# Designing a minibinder for an Effusibacillus DUF4399 domain-containing protein

The target is a DUF4399 domain-containing protein from Effusibacillus.

Target sequence: MKKKWLAVPVTLFALAGLAGCGGDKTSTPVQTPAPASTPGKQEQPAAAPETKKPSFKVEGIKDGDTLKPGDVKIKVALTDFKLVDFSTNKEPKAGEGHIHIWLDTDPKDAKIAQKVIKDADNIVLKDVKAGEHTLVVSLNGNDHKPVEGTAPVTIKFTVK

Starting binder sequence: QFPFAFADFGSGMLFDNLEDVEYYLRHKIRYYRRLYYEYRRAGDRDYRYAYRRYRYYQYEFYKRFGRYPRLRRR

Structure prediction before any mutation:
């Protein structure tokens, strides 16, 4: 009850779009000049950290898709990242966490995210109505903060 | 018993604590109530969908807190 007033700041964020359609920037940026390759051994920092870089990809739906009304099934393909139950794994730990999903809600509010701790290959958005929709997906640590080096994915789609 | 999960969106949702569950459910209830009024004002028959979702989240709230949420002061 003491927190119900916090939802009021979201009234302007009921827009279906993160205007993050900045994905319209060309996917063909100018090449970085001169990846100077030293022979053999300087492809990565010599510190040889065993840490891999987590990443994810949303599959089963693409920006600009048109779908039929009803349940929308998506997959979040994970690389170098393990889904864990944050209710029993409270400590931040590199390479593990969970997924946040927002459908037509403010992705800055982690408390209203659907949180996925397993079965990332079969995520179901139930009863999606006809109209325009915005889906935001992020990778999150056990502390619910975004995983460093990753960015949220925004997908706008239409249901007819 | 204090449930930290329920099936929303066809996938299990998990929360750290009951306060976050309450916050989430109150948000969804307010969202679909607002959507209901918007559809009604527009003459859009989808107000029936908004009402179903509103009632769905009210019942999810009831199952966990033993009462329906108060929506006074809108």
């Amino acid at each position: 009850m003491k927190k119900k007033w916090l939802a009021v700041p979201v009234t302007l964020f009921a827009l279906a779009g993160l205007a993050g359609c900045g994905g319209d920037k060309t996917s063909t940026p100018v090449q970085t000049p001169a990846p100077a390759s030293t022979p053999g051994k300087q492809e990565q920092p010599a510190a040889a950290p065993e840490t891999k870089k987590p990443s994810f990809k949303v599959e089963g739906i693409k920006d600009g898709d048109t779908l039929k009304p009803g349940d929308v099934k998506i997959k979040v393909a994970l690389t170098d990242f393990k889904l864990v139950d944050f209710s029993t794994n409270k400590e931040p730990k590199a390479g593990e966490g969970h997924i946040h999903i927002w459908l037509d809600t403010d992705p800055k509010d982690a408390k209203i995210a659907q949180k996925v701790i397993k079965d990332a290959d079969n995520i179901v958005l139930k009863d999606v109505k006809a109209g325009e929709h915005t889906l935001v997906v992020s990778l999150n640590g056990n502390d619910h903060k975004p995983v460093e080096g990753t960015a949220p994915v925004t997908i706008k789609f239409t249901v007819k | 018993q204090f449930p930290f999960a329920f099936a929303d969106f066809g996938s299990g949702m998990l929360f750290d604590n009951l306060e976050d569950v309450e916050y989430y459910l109150r948000h969804k209830i307010r969202y679909y109530r607002r959507l209901y009024y918007e559809y009604r004002r527009a003459g859009d028959r989808d107000y029936r969908y908004a009402y179903r979702r509103y009632r769905y989240y009210q019942y999810e709230f009831y199952k966990r807190f033993g009462r329906y949420p108060r929506l006074r002061r809108r």

Every structure and binding outcome here is a computational prediction, not a measurement.

## The binder's front loop and two helices

Problem: What's the likely effect of tryptophan in place of Asp16 and glutamine in place of Asp46 in the binder?

Solution: Likely a loss in binding. These edits remove negative charges from the front loop and second helix. Neither the starting design nor the mutant docks convincingly, so contacts offer no explanation, and the start remains the incumbent.

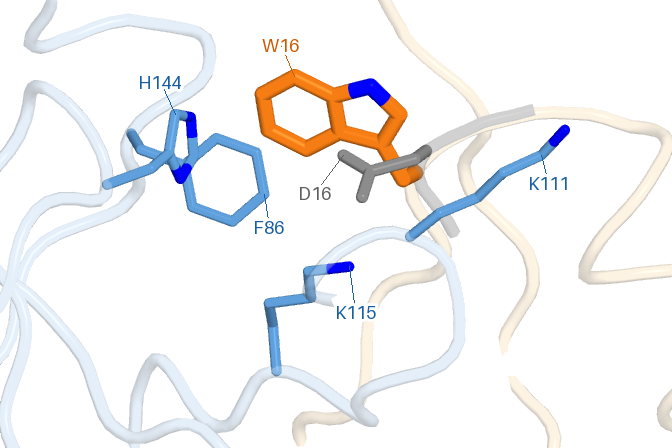
Tryptophan in place of Asp16 near target Phe86, Lys111, Lys115 and His144, with the old binder overlaid on the new pose (old side chain gray, new orange, target residues blue). Here and below, any dashes link polar atoms that lie close in one sampled model; a bond that most other predictions lack is treated as absent in the text.

Problem: Where does a mutant with glutamate in place of Leu14 and arginine in place of Glu22 stand?

Solution: Behind the incumbent, by prediction. The front loop gains an acid and the first helix reverses a charge, but the binding mode stays too uncertain to interpret.

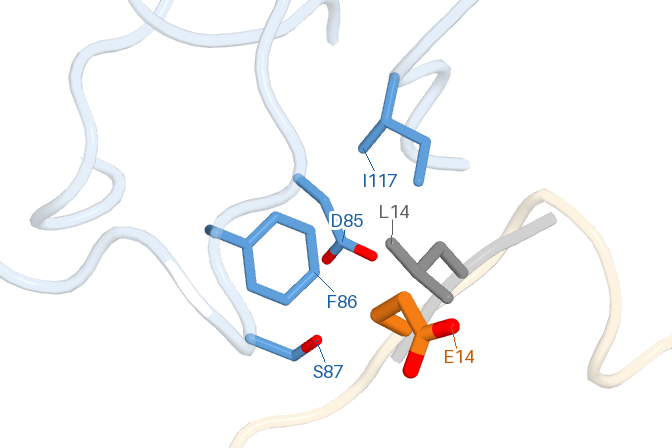
Glutamate in place of Leu14, with target Asp85, Phe86, Ser87 and Ile117.

Problem: What's the binding verdict on proline in place of Tyr23?

Solution: Unfavorable, with weaker predicted binding. Proline lacks the backbone NH that helical hydrogen bonding needs and may disturb the first helix, though there is no reliable complex to check.

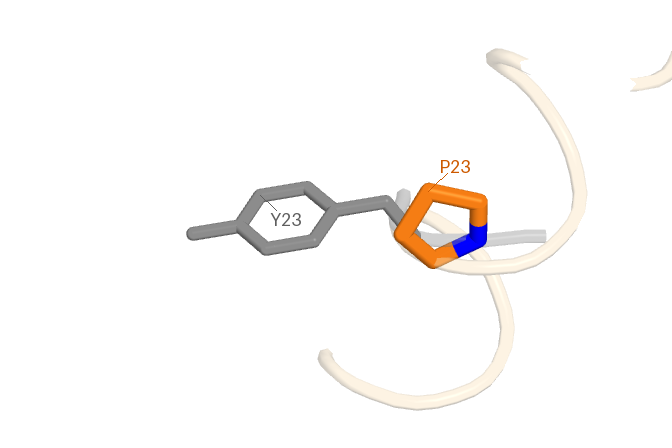
Proline in place of Tyr23, with the old binder overlaid on the new pose and no target residue in range.

Problem: What should come of arginine in place of Phe15 and proline in place of Tyr49?

Solution: Likely weaker binding. The front loop trades a hydrophobic ring for a charge, and the second helix receives a helix breaker. Either could hurt, and the docking remains unresolved.

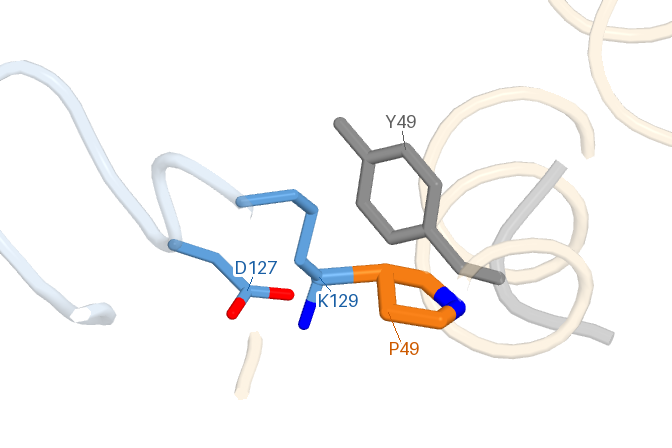
Proline in place of Tyr49, with target Asp127 and Lys129.

Problem: How does a mutant with glutamine in place of Leu14 and tryptophan in place of Tyr49 compare?

Solution: It is predicted to be far ahead, and becomes the incumbent. A definite binding mode now emerges. In the front loop, binder Gln14 hydrogen-bonds to target Asp85 and Ser87, rests against them and Phe86 and Ile117, and pairs its backbone with that of Lys115. On the second helix, binder Trp49 hydrogen-bonds to target Asp127 and lies against Lys129.

A neutral amide can both donate and accept hydrogen bonds without repelling Asp85, as the earlier glutamate might. Tryptophan offers an NH donor and a broad face for lysine's hydrocarbon stem. Both look well suited, but their shares of the gain cannot be separated.

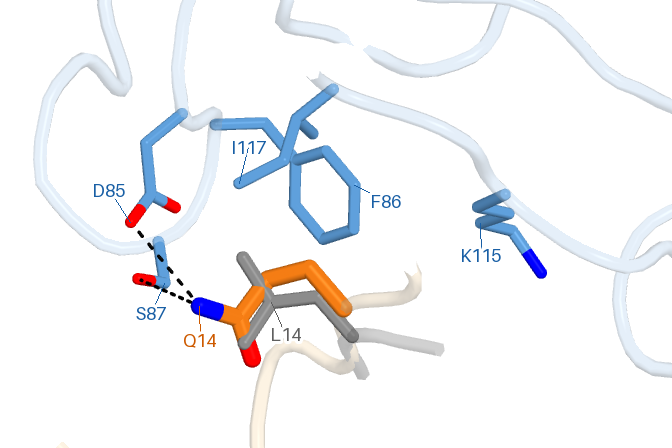
Glutamine in place of Leu14, with target Asp85, Phe86, Ser87, Lys115 and Ile117.

## The first helix and its neighbours

Problem: What's the verdict on tyrosine in place of Lys28?

Solution: Favorable, with stronger predicted binding, and the edit is kept. The binder's first-helix lysine has no persistent partner, whereas tyrosine nestles against target Thr105 and Ile112 and hydrogen-bonds to the Ile112 backbone. The binder shifts, bringing its Tyr31 against Thr105 too. A ring tipped with a hydroxyl plausibly suits this mix of nonpolar surface and exposed backbone.

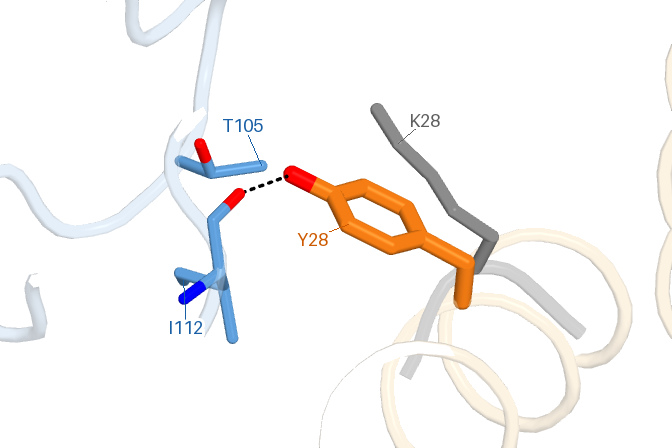
Tyrosine in place of Lys28, with target Thr105 and Ile112.

Problem: What's the likely effect of leucine in place of Phe9 and methionine in place of Tyr24?

Solution: Likely a large loss in binding. Binder Phe9, in the front loop, leans on target Gln114, and leucine gives up that contact. Binder Tyr24, on the first helix, covers target Ile112, while methionine only grazes Lys111, Ile112 and Gln114 as the pose moves. Lost aromatic packing is a reasonable explanation, though neither edit can be singled out.

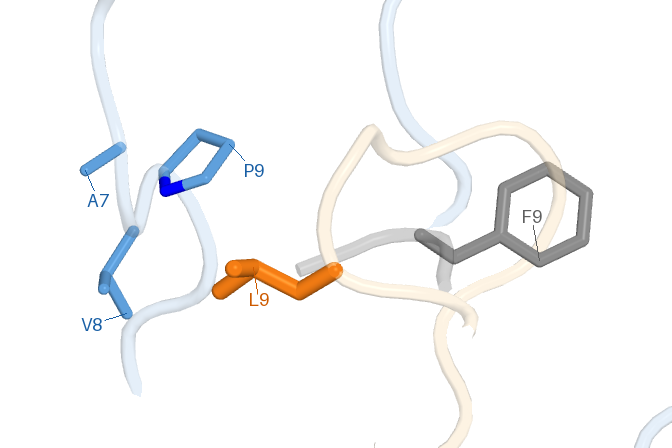
Leucine in place of Phe9 near target Ala7, Val8 and Pro9, with the old binder overlaid on the new pose.

Problem: Where do asparagine in place of Gly12 and lysine in place of Tyr31 leave the binder?

Solution: Ahead in predicted binding, so this mutant becomes the incumbent. Binder Gly12 only brushes target Lys115, but asparagine fits against Val116 and Lys118 and makes a backbone hydrogen bond with Ile117. Binder position 31 exchanges packing on target Thr105 for a hydrogen bond to the Asp104 backbone.

As the pose adjusts, binder Gln14 recovers its contacts with target Lys115 and Ile117, and binder His27 hydrogen-bonds to Thr105. Binder Phe9 leaves target Gln114, so that contact appears dispensable. Closer pairing with the target's strand may contribute to the gain.

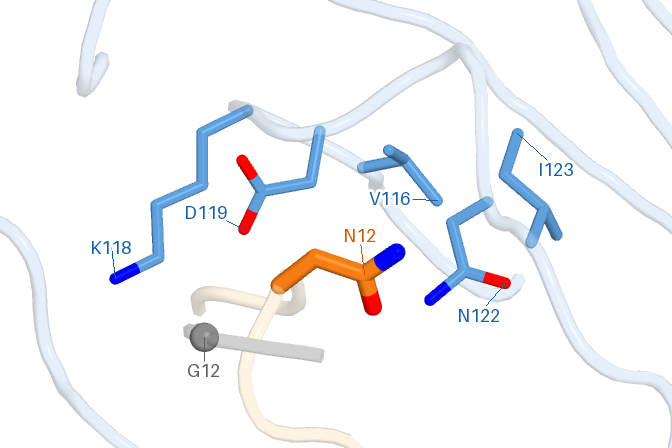
Asparagine in place of Gly12, with target Val116, Lys118, Asp119, Asn122 and Ile123.

Problem: What's the binding verdict on glutamine in place of Asn12 and glutamate in place of Trp49?

Solution: Unfavorable, with weaker binding expected. The longer amide at binder position 12 keeps the backbone bond to target Ile117, but leaves Val116 and reaches along Lys118 and Asp119. Binder Glu49 still touches target Lys129, yet replaces tryptophan's bond to the Asp127 backbone with a negative charge near that acid. Repulsion may contribute, even though binder Arg53 picks up a bond to the same backbone.

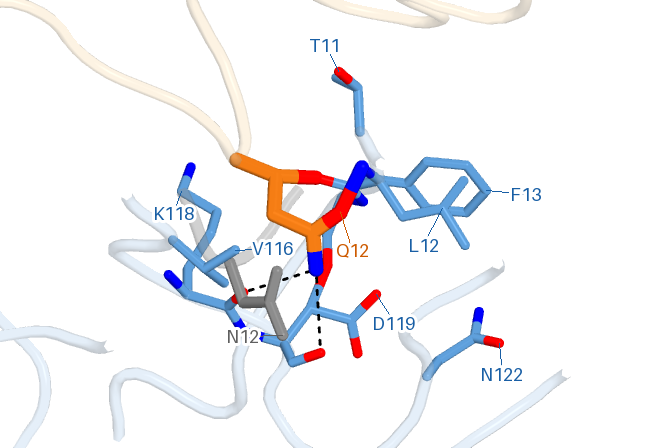
Glutamine in place of Asn12, with target residues including Val116, Lys118, Asp119 and Asn122.

Problem: What should follow from phenylalanine in place of Tyr23 and tryptophan in place of Tyr68?

Solution: Likely no real change, so the incumbent stays. Lacking the hydroxyl, binder Phe23 loses its hold on target Asp109 but still lies against Lys111 and Ile112. The ring may therefore matter more than the hydrogen bond. Position 68, in the binder's tail, has no lasting contact in either form.

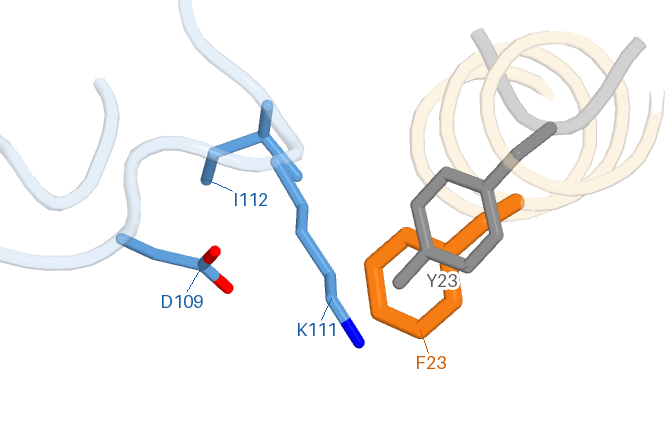
Phenylalanine in place of Tyr23, with target Asp109, Lys111 and Ile112.

## The second helix, tail and front loop

Problem: Where does a mutant with glutamate in place of Arg74 stand?

Solution: Level with the incumbent in the prediction, and it is not adopted. Neither side chain engages the target from the binder's tail. The pose drifts, with binder Lys31 bonding to the target's Leu103 backbone and binder Asn12 releasing Val116, Ile117 and Lys118. Those Asn12 contacts seem not to be essential.

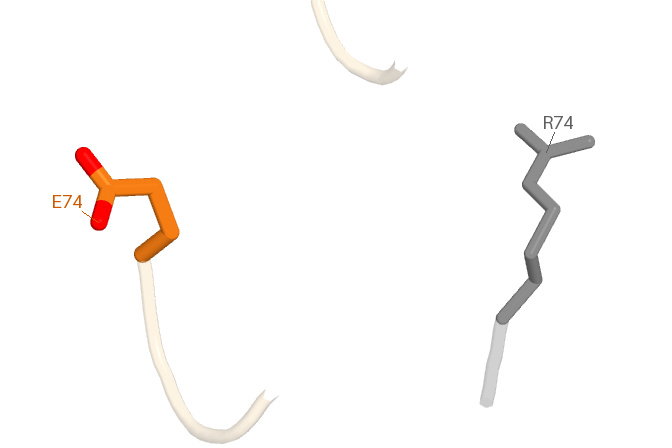
Glutamate in place of Arg74, with the old binder overlaid on the new pose and no target residue in range.

Problem: What's the verdict on glutamate in place of Ser11 and glutamate in place of Arg53?

Solution: Unfavorable, as predicted binding weakens. Binder position 11 merely skims target Lys118 either way. On the second helix, Arg53 donates a hydrogen bond to the target's Lys126 backbone, while glutamate only brushes target Val10 in a different docking arrangement. Losing that donor and adding acid near target Asp127 could both play a part.

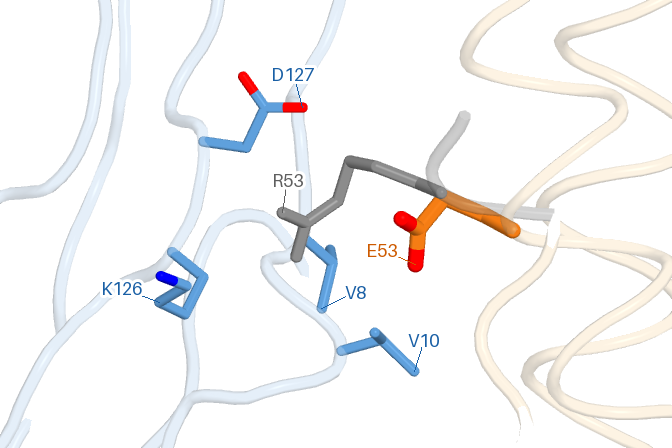
Glutamate in place of Arg53, with target Val8, Val10, Lys126 and Asp127.

Problem: What's the likely effect of isoleucine in place of Tyr56?

Solution: Likely no real change, and the incumbent stands. Despite some movement of the binder, neither residue at this second-helix position holds on to the target, so the ring probably has little to contribute there.

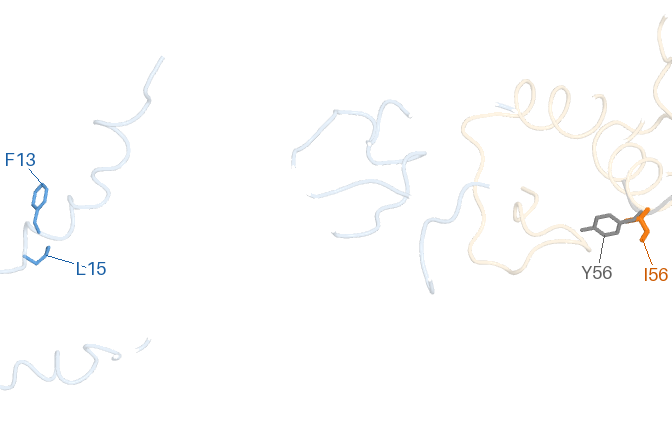
Isoleucine in place of Tyr56, with target Phe13 and Leu15.

Problem: How does a mutant with leucine in place of Arg55 and phenylalanine in place of Leu71 compare?

Solution: It is predicted to be about level, and is set aside. These second-helix and tail positions lack stable target contacts before and after, so the added hydrophobic surface apparently finds no partner.

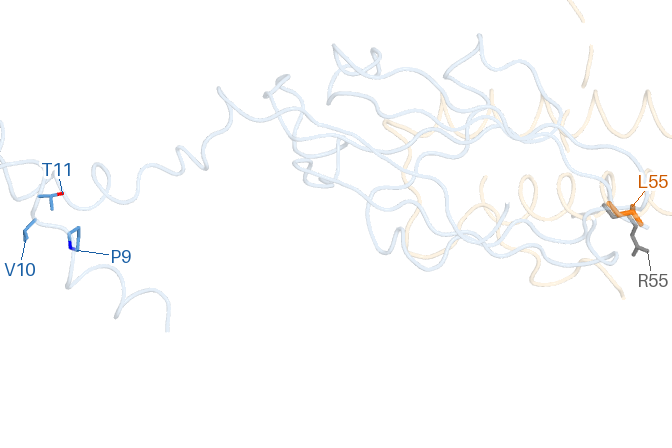
Leucine in place of Arg55, with target Pro9, Val10 and Thr11.

Problem: What's the binding verdict on tyrosine in place of Ser11 with phenylalanine in place of Leu71?

Solution: Indifferent, with no real change expected, and neither edit is kept. Where serine only skims target Lys118, tyrosine settles against Lys115 and Val116, and binder Trp49 gains a bond to target Asp127. However, binder Asn12 loses Val116, Ile117 and Lys118, so the gains and losses may cancel. Binder position 71 stays unengaged.

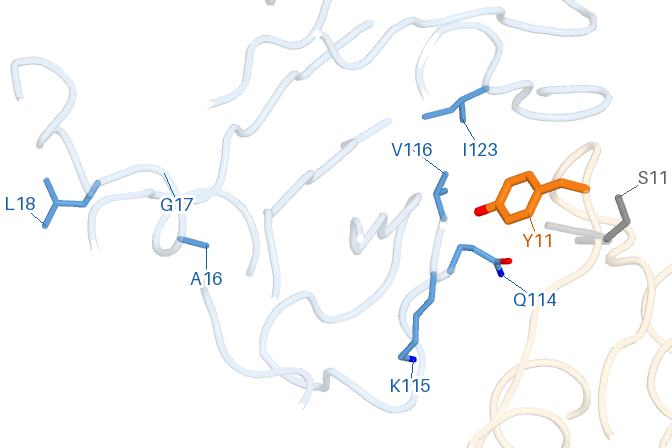
Tyrosine in place of Ser11, with target residues including Gln114, Lys115, Val116 and Ile123.

Problem: What should come of methionine in place of Arg72?

Solution: Likely no real change, leaving the incumbent in place. The pose moves, but this tail position has no regular target partner, charged or neutral.

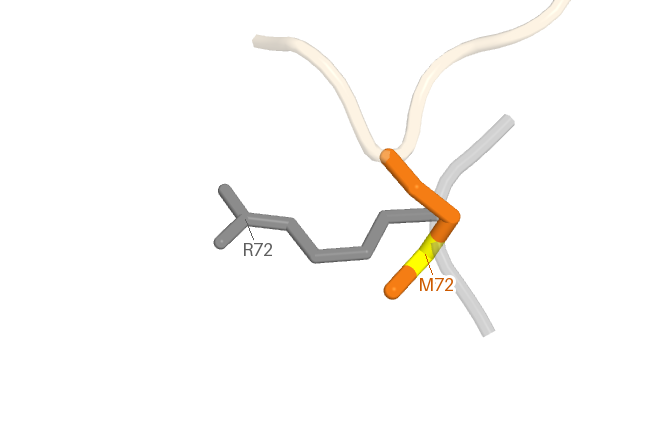
Methionine in place of Arg72, with no target residue in range.

Problem: Where does a mutant with tyrosine in place of Asp8 and tryptophan in place of Gln14 stand?

Solution: Behind the incumbent in predicted binding. Binder position 8 has no settled contact either way. Tryptophan at binder position 14 lies against target Phe86, Ile117 and Lys118, but forfeits glutamine's hydrogen bonds to Asp85, Ser87 and the Lys115 backbone. Binder Asn12 also slips from target Ile117 and Lys118, while binder Arg53 gains a bond to the Asp127 backbone. Bulk seems a poor substitute for the polar network.

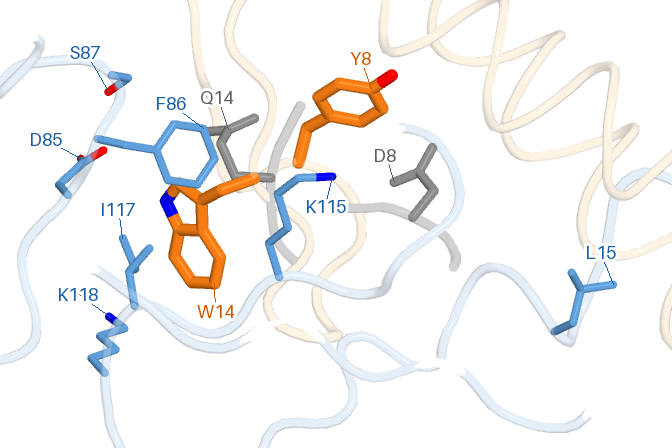
Tryptophan in place of Gln14 and tyrosine in place of Asp8, with target residues including Asp85, Phe86, Ser87, Lys115, Ile117 and Lys118.

## The whole interface

The best design carries Asn12, Gln14, Tyr28, Lys31 and Trp49. It is predicted to bind far better than the start, with a confidently modelled interface.

Final binder sequence: QFPFAFADFGSNMQFDNLEDVEYYLRHYIRKYRRLYYEYRRAGDRDYRWAYRRYRYYQYEFYKRFGRYPRLRRR

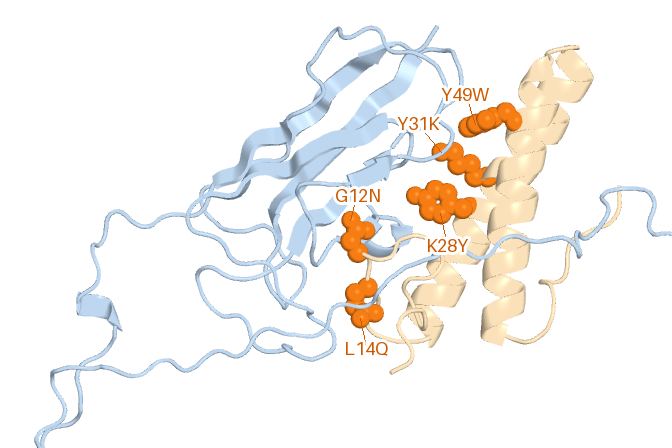
The final complex, with the target pale blue, the binder pale orange and side chains that differ from the start as orange spheres.

In the binder's front loop, the predictions favor a neutral amide at 14, bridging target Asp85 and Ser87 while its backbone pairs with Lys115. Asparagine at 12 extends that pairing to target Ile117, though its contacts seem less critical.

On the first helix, they favor aromatic rings at 23, 24 and 28 around target Ile112. Tyr28 is the only gain traced to a single edit. Binder His27 and Lys31 add hydrogen bonds to target Thr105 and Asp104.

On the second helix, they favor tryptophan at 49 against target Lys129, with hydrogen-bond donors at 49 and 53 facing the Lys126–Asp127 backbone. Modelled salt bridges, not tested individually, join binder Asp16, Asp20, Asp46 and Arg52 to target Lys90, Lys111, Lys129 and Asp127 respectively.

Judging mostly from paired edits, the predictions discourage acids at binder positions 14, 49 and 53, a bulky ring at 14, loss of the ring at 24, and proline in the helices. The edits tried in the tail and at 55 and 56 bring no predicted benefit.